The target is a WIYLD domain-containing protein from a plant of the 50 kb inversion clade, possibly just one domain of it: MAPNPRVTNAYNAMRTLGISDDEVRPVLKRLLKVYGNSWELIEEDNYQTLVHAYFESMEYQVSTNFFYLSIYTSI

The starting binder is a nanobody: EVQLQASGGGLVQAGGSLRLSCAASRSIDGVYYDGWYRQAPGKQRELVASITNFGRINYPDSVKGRFAISRDNAENTVYLQMNSLKPEDTAVYYCNTYTRSRRSFWGQGTQVTVSS

Predicted starting complex, target first:
């Protein structure tokens, strides 16, 4: 399989923060859908949009887990 | 406004150690990550250590095993322990903090010089 160099470059940028390709893939896919496949907005400013979106997604996962734990413990 | 103060640089012989500190003037809300960067004359700035708000730490191969980043939240300070220093580690070292509000804070830099 020949990798898309834009995808590879995005993965490499996120690896500098220790964030794996598997973690990046769903975030990158979502951003491409939101931006109508505009890579320029993702690549701008050393991938800052992708970095920010990753951390937002992690915050959401933490909040969701807390919500479910609250439901479980309220019986 | 938050200010970052980097310190702890100096002149050290090859094989020596230094500990850099990056103190924030007050606590920073919503930190996503802290990083240490370095820049030698005529070279691009490069990341040498990062720590995320989830505690994930990363280093490039050039410093892995020799450098260690840590954060003390009670002191609003991020550290870089540098061991087994080499002349090629000579650079100005900068700390950086990135936040949920899309703010990037940079320290002024501290010079590290490693003599052979």
């Amino acid at each position: 399989m020949a990798p898309n160099p834009r995808v590879t470059n995005a993965y490499n940028a996120m690896r500098t923060l220790g964030i794996s390709d598997d973690e990046v893939r769903p975030v990158l896919k979502r951003l491409l859908k939101v931006y109508g496949n505009s890579w320029e907005l993702i690549e701008e400013d050393n991938y800052q949009t992708l970095v920010h979106a990753y951390f937002e997604s992690m915050e959401y996962q933490v909040s969701t887990n807390f919500f479910y734990l609250s439901i479980y413990t309220s019986i | 406004e938050v200010q970052l103060q980097a310190s702890g640089g100096g002149l050290v012989q090859a094989g020596g150690s230094l500990r850099l500190s990056c103190a924030a003037s007050r606590s920073i809300d919503g930190v996503y990550y802290d990083g240490w960067y370095r820049q030698a004359p005529g070279k691009q700035r490069e990341l040498v250590a990062s720590i995320t708000n989830f505690g994930r730490i990363n280093y490039p191969d050039s410093v892995k095993g020799r450098f260690a980043i840590s954060r003390d939240n009670a002191e609003n300070t991020v550290y870089l322990q540098m061991n087994s220093l080499k002349p090629e580690d000579t650079a100005v070292y900068y700390c950086n903090t990135y936040t949920r509000s899309r703010r990037s804070f940079w320290g002024q830099g501290t010079q590290v010089t490693v003599s052979s």

Residues are numbered sequentially along each chain, not by an antibody scheme. All structures and outcomes here come from computation, and no affinity has been measured.

The site is mostly helical. On one side lie the target's Arg15, Thr16, Leu17, the loop residue Gly18 and the acidic Glu23, which the nanobody meets mainly with its second binding loop, CDR2. On the other, a helix presents Gln48, Val51, His52, Phe55, Met58 and Glu59, largely to CDR1 and CDR3. Each design is compared with the baseline, the best design so far, which is initially the starting nanobody.

## Design 1: positions 34 and 56

Problem: What happens when the binder's Asp34 goes to Asn and Arg56 to Lys?

Solution: Predicted affinity decreases. Position 34 makes no lasting contact either way. Lys56 keeps the salt bridge to the target's Glu23, but lacks arginine's contact and backbone hydrogen bond with Gly18. Nearby, the binder's Ser50 and Asn58 lose backbone hydrogen bonds while Tyr33 and Tyr37 gain some. The reshuffle may be a poor trade, though neither swap is isolated.

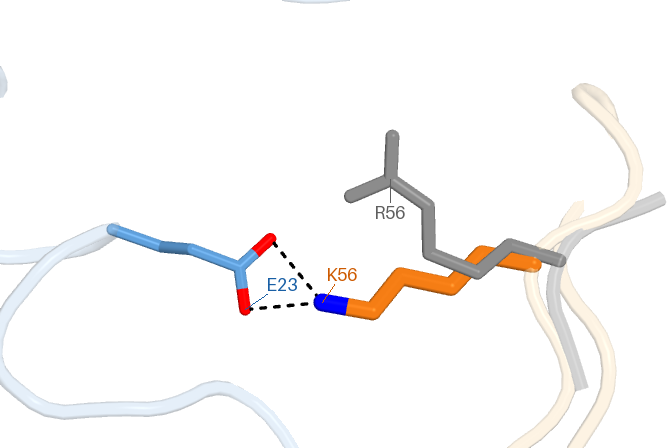
Arg56 to Lys near the target's Glu23, with the old binder laid onto the new pose; old side chains are gray, new ones orange and target residues blue. Each close-up shows one of several predicted models, with close polar atoms joined by dashes; a bond that most other predictions lack is treated as absent in the text.

## Design 2: positions 32 and 100

Problem: How does the binder fare with Tyr32 to Ala and Arg100 to Lys?

Solution: Predicted binding is sharply reduced, and no reliable pose emerges. In the baseline, Tyr32 rests against the target's His52 and Phe55 and hydrogen bonds to Glu59, while Arg100 forms a salt bridge with that glutamate. Lysine keeps the charge, but alanine plausibly leaves a gap where the ring sat.

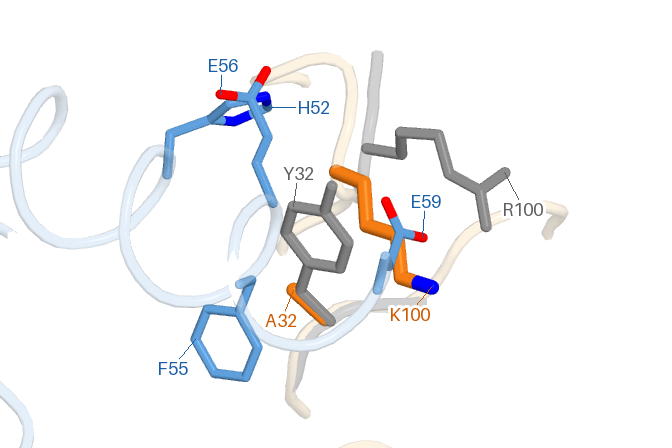
Tyr32 to Ala and Arg100 to Lys, overlaid on the earlier pose beside the target's His52, Phe55 and Glu59.

## Design 3: positions 32 and 56

Problem: What about Tyr32 to Arg with Arg56 to Ser?

Solution: Predicted affinity falls steeply. The binder cannot be placed with confidence, so we can only reason from the old contacts. Arginine might suit the target's Glu59, but it replaces a ring that lay against His52 and Phe55. Serine, short and neutral, cannot make the salt bridge to Glu23.

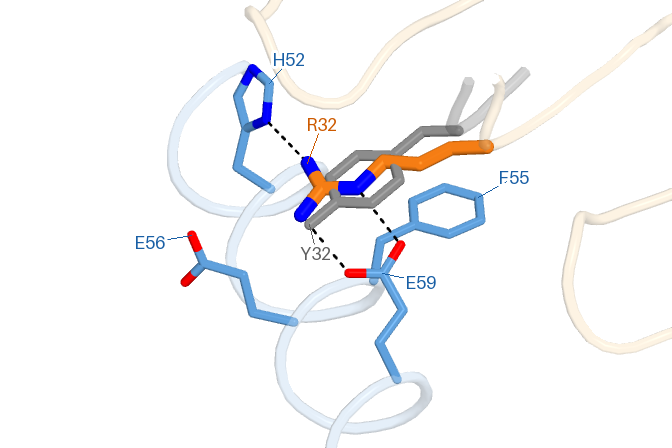
Tyr32 to Arg, with the target's His52, Phe55, Glu56 and Glu59.

## Design 4: positions 32, 33 and 98

Problem: Three binder tyrosines change: Tyr32 to Glu, Tyr33 to Phe and Tyr98 to Asp. What follows?

Solution: There is a large decrease in predicted affinity, and the pose is uncertain. Phenylalanine preserves the ring that met the target's Leu17, Val51 and Phe55. The acids are more drastic: Glu32 would face the like-charged Glu59, and Asp98 has less reach than the tyrosine that touched Gln48 and hydrogen bonded to His52.

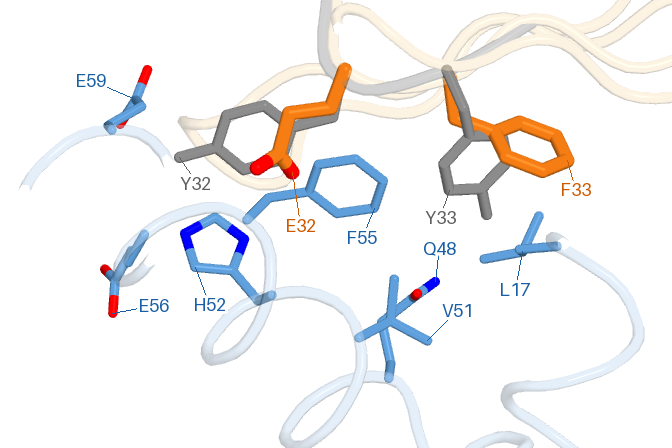
Tyr32 to Glu and Tyr33 to Phe on the earlier pose, among the target's Leu17, Val51, His52, Phe55 and Glu59.

## Design 5: positions 58 and 102

Problem: What comes of Asn58 to Phe in CDR2 and Arg102 to Lys in CDR3?

Solution: Predicted binding is improved, and both swaps enter the baseline. Asn58 hydrogen bonded to the backbone of the target's Arg15 and Thr16; Phe58 instead lays its ring against those residues and Leu17. Lys102 reaches Gln48 as well as His52.

The binder's Thr52 also gains contact with Leu17, and Asn53 with Phe55, while Tyr32 lets go of Glu59 and Arg56 loses its hydrogen bond to Gly18. Better nonpolar packing may outweigh the lost hydrogen bonds, but the swaps share the credit.

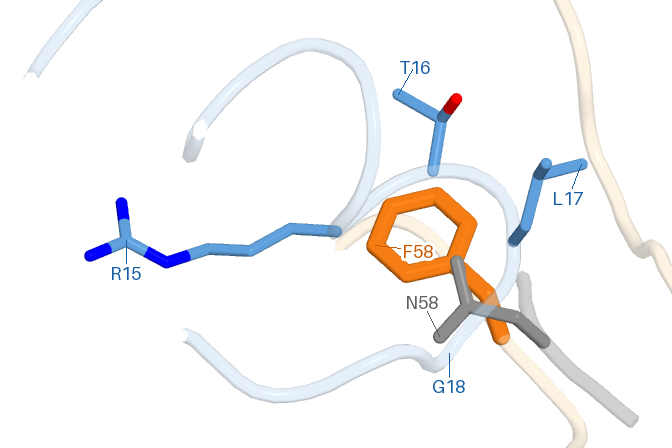
Asn58 to Phe beside the target's Arg15, Thr16, Leu17 and Gly18.

## Design 6: positions 32, 98 and 100

Problem: How do Tyr32 to Arg, Tyr98 to Ile and Arg100 to Glu compare with the new baseline?

Solution: Predicted affinity decreases greatly, with no dependable pose. Isoleucine cannot reproduce Tyr98's hydrogen bonds to the target's Gln48 and His52. Glu100 puts a negative charge where Arg100 paired with Glu59, and the ring at 32 is gone too. Any of these could contribute.

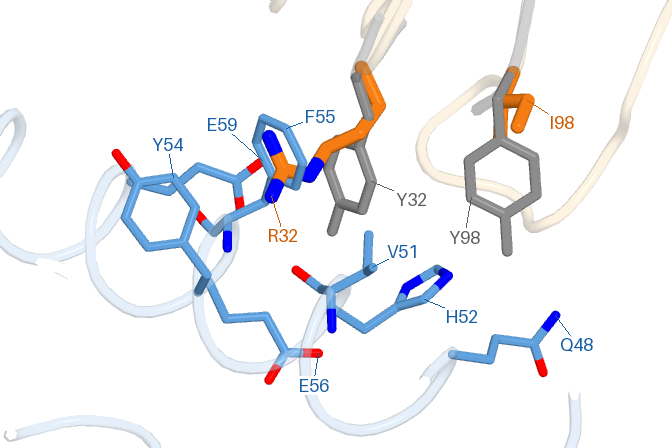
Tyr32 to Arg and Tyr98 to Ile, overlaid on the earlier pose near the target's Gln48, His52, Phe55 and Glu59.

## Design 7: positions 102 and 103

Problem: What if Lys102 returns to Arg while Arg103 goes to Gly?

Solution: Predicted binding is strongly reduced. Lys102 touched the target's Gln48 and His52, but Arg102 here holds on to nothing consistently. Position 103 is out of steady contact before and after. Since Arg102 did reach His52 in the starting design, the neighboring glycine may be loosening the loop, an idea the contacts cannot confirm.

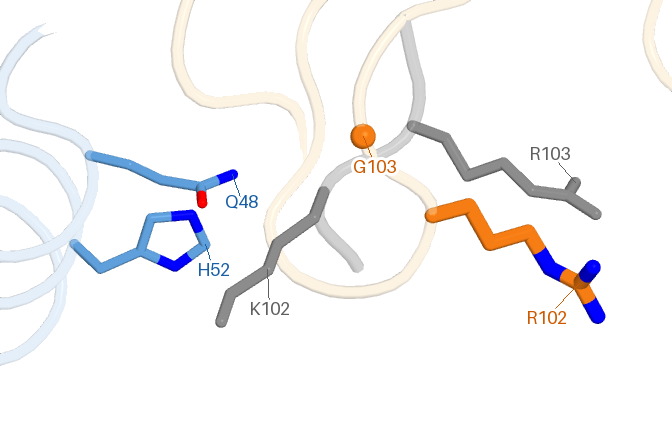
Lys102 to Arg and Arg103 to Gly, with the target's Gln48 and His52.

## Design 8: positions 33 and 54

Problem: What is the effect of Tyr33 to Phe plus Phe54 to Leu?

Solution: Predicted affinity goes down. Phe33 keeps the tyrosine's contacts with the target's Leu17 and Phe55 and adds Val51. Leu54 still touches Met58 but no longer meets Phe55. That lost contact between aromatic rings is the likelier cause, although the swaps are only tested together here.

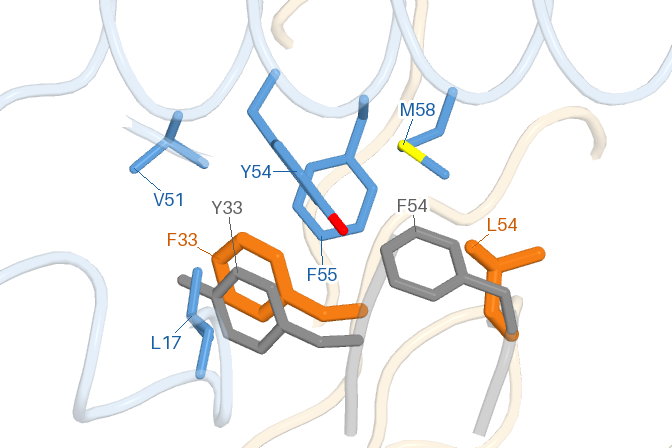
Tyr33 to Phe and Phe54 to Leu around the target's Leu17, Val51, Phe55 and Met58.

## Design 9: positions 32, 98 and 99

Problem: Where do Tyr32 to Asn, Tyr98 to Phe and Thr99 to Gly lead?

Solution: Predicted binding is reduced by a wide margin, and the binder finds no convincing placement. Asparagine offers less surface to the target's His52 and Phe55, and Phe98 lacks the hydroxyl for hydrogen bonding to Gln48 and His52. Thr99 only grazed His52, but glycine could make CDR3 floppier.

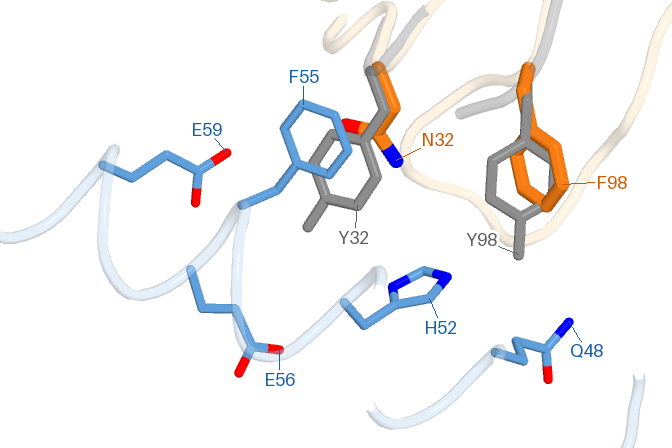
Tyr32 to Asn and Tyr98 to Phe on the earlier pose, beside the target's Gln48, His52 and Phe55.

## Design 10: positions 53, 56 and 102

Problem: What results from Asn53 to Ser, Arg56 to Lys and Lys102 to Arg?

Solution: Predicted affinity increases, and all three swaps are carried forward. Lys56 retains the Gly18 contact and the Glu23 salt bridge, and now also nestles against that target glutamate. Arg102 hydrogen bonds to Gln48 while staying against His52, and the binder's Tyr98 gains packing with Gln48. The target's Phe55 gets less cover, as Ser53 only brushes it and Tyr33 loses touch.

Lys56 and Arg102 each appeared earlier in a design with lower predicted affinity, so their value seems to depend on the residues around them.

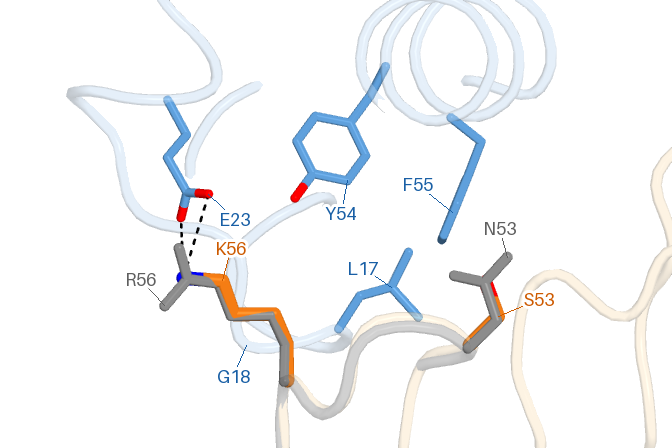
Arg56 to Lys and Asn53 to Ser, with the target's Gly18, Glu23 and Phe55.

## Design 11: positions 32, 58 and 98

Problem: What happens with Tyr32 to Arg, Phe58 to Glu and Tyr98 to Ser?

Solution: Predicted affinity drops far below the baseline's, and no pose can be trusted. Each swap removes an aromatic ring from the interface. Glu58 might pair with the target's Arg15, but is a poor match for the nonpolar Leu17, and Ser98 is probably too short to bridge Gln48 and His52.

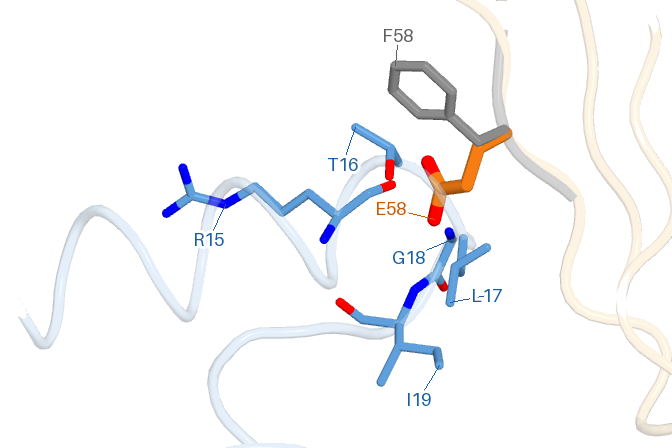
Phe58 to Glu, overlaid on the earlier pose by the target's Arg15, Thr16 and Leu17.

## Design 12: positions 32 and 50

Problem: How does the binder respond to Tyr32 to Ser and Ser50 to Arg?

Solution: The design shows much reduced predicted binding, and its position on the target is unresolved. Ser32 would cover little of the target's His52 and Phe55. Ser50 hydrogen bonded to the backbone of Thr16, a close approach that may leave no room for arginine.

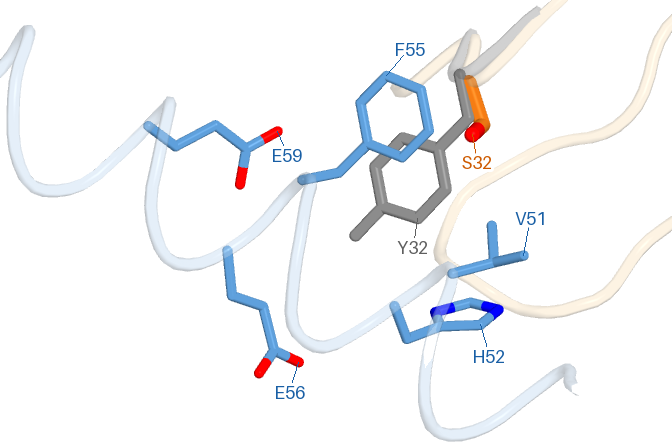
Tyr32 to Ser on the earlier pose, near the target's His52, Phe55 and Glu59.

## Design 13: positions 32, 50 and 100

Problem: What do Tyr32 to Asp, Ser50 to Thr and Arg100 to His do?

Solution: Predicted affinity decreases heavily. Asp32 still touches the target's Phe55, but loses His52 and sits close to the like-charged Glu59. His100 makes broad contact along the helix, including a backbone hydrogen bond to His52, yet gives up the Glu59 salt bridge. The binder's Tyr98 parts from His52, and Phe54 from Glu59.

Thr50 looks benign, keeping the bond to Thr16 and adding contact with Leu17. The worse charge pairing around Glu59 probably outweighs the new contacts.

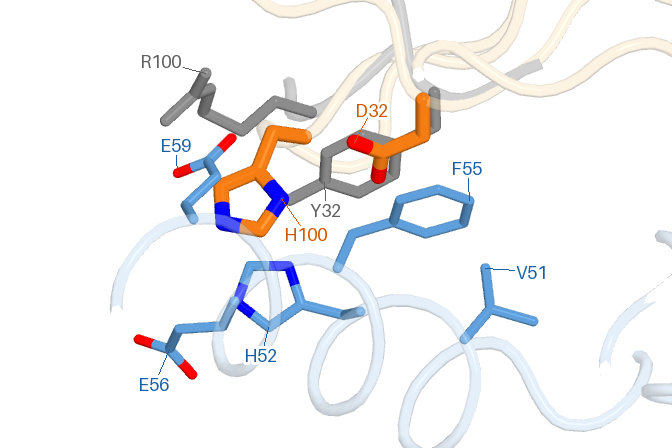
Tyr32 to Asp and Arg100 to His, facing the target's His52, Phe55, Glu56 and Glu59.

## Design 14: positions 56, 58 and 102

Problem: What if Lys56 to Arg and Phe58 to Asn, both returns to starting residues, come with Arg102 to Leu?

Solution: Predicted binding is greatly reduced, with no settled pose. Asn58 gives up the ring against the target's Arg15, Thr16 and Leu17, and leucine's side chain cannot hydrogen bond to Gln48. Arg56 and Asn58 both made contacts in the starting design, so the loss of the pose may involve Leu102 or the combination with Ser53.

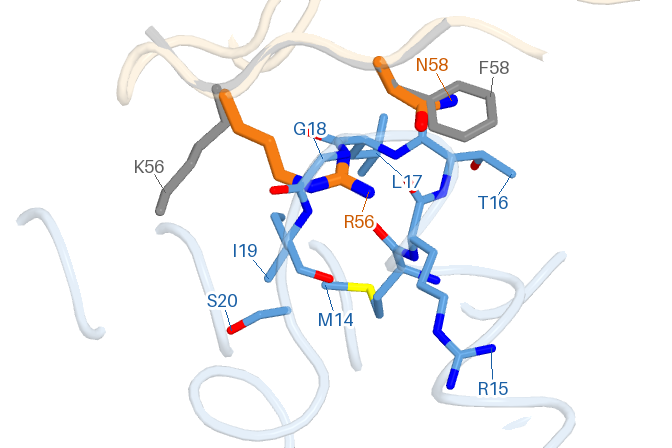
Lys56 to Arg and Phe58 to Asn, overlaid on the earlier pose along the target's Arg15, Thr16, Leu17 and Gly18.

## Design 15: positions 33 and 58

Problem: How do Tyr33 to Pro and Phe58 to Trp turn out?

Solution: Predicted affinity takes a large fall, and the modelled placement is unreliable. Proline removes the ring that touched the target's Leu17 and could distort CDR1. Tryptophan stays aromatic but may be too bulky beside Arg15 and Thr16. The two effects cannot be separated.

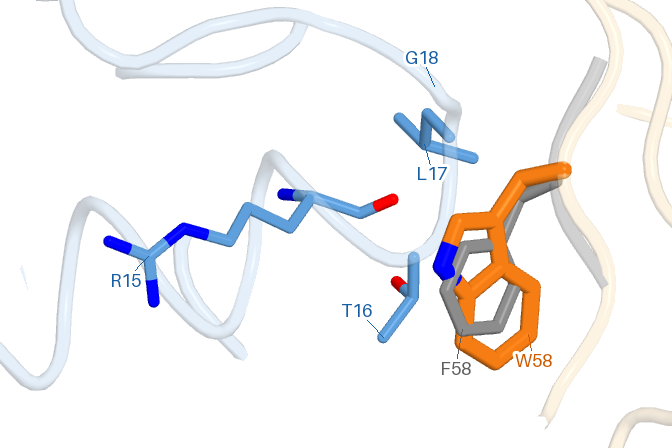
Phe58 to Trp on the earlier pose, next to the target's Arg15, Thr16 and Leu17.

## Design 16: positions 32, 56 and 58

Problem: What comes of Tyr32 to Gln, Lys56 to Asn and Phe58 to Tyr?

Solution: Predicted binding is severely reduced, again without a credible pose. Gln32 has no ring for the target's His52 and Phe55, and Asn56 has no charge for Glu23. Tyr58 adds only a hydroxyl, and its own effect is unknown in this company.

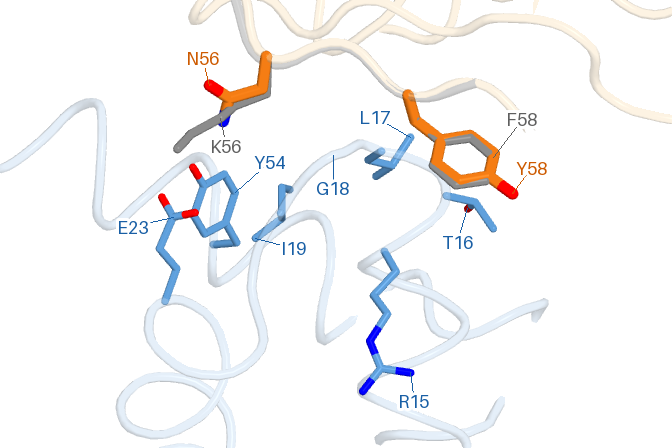
Phe58 to Tyr and Lys56 to Asn, overlaid on the earlier pose near the target's Arg15, Leu17, Gly18 and Glu23.

## The best design

Design 10 is the best overall: EVQLQASGGGLVQAGGSLRLSCAASRSIDGVYYDGWYRQAPGKQRELVASITSFGKIFYPDSVKGRFAISRDNAENTVYLQMNSLKPEDTAVYYCNTYTRSRRSFWGQGTQVTVSS

It differs from the start by Asn53 to Ser, Arg56 to Lys and Asn58 to Phe, with position 102 back at arginine. Its predicted binding is greatly improved over the start, and the modelled interface is moderately confident.

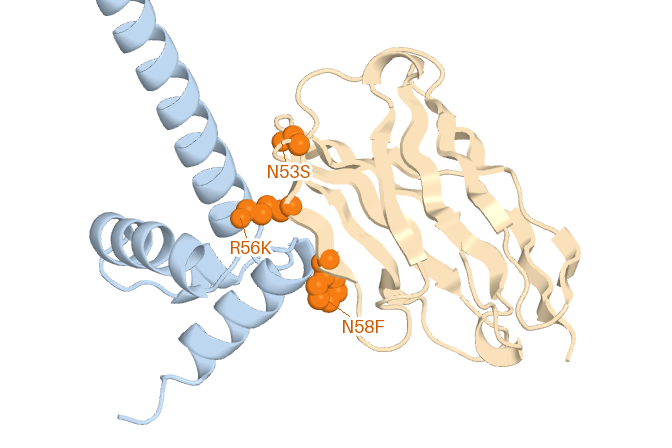
The final complex, with the target pale blue, the binder pale orange and side chains that differ from the start as orange spheres.

## What this target wants

The predictions favor aromatic rings across the site: the binder's Tyr32 against the target's His52 and Phe55, Phe54 over Phe55 and Met58, Tyr33 against Leu17, and Phe58 along Arg15 to Leu17. Every design that replaces Tyr32 has far lower predicted affinity, though each also changes something else.

Around those rings, they favor positive charges at binder positions 56 and 100, opposite the target's Glu23 and Glu59. Tyr98 and Arg102 supply hydrogen bonds in the Gln48 and His52 region, and a small hydroxyl side chain at 50 suits the Thr16 backbone.

The predictions argue against acids near the target's Glu59, shrinking the interface rings, bulk at binder position 50, and glycine or proline at the loop positions tried. Because the swaps always come in groups, these preferences are inferences from combinations.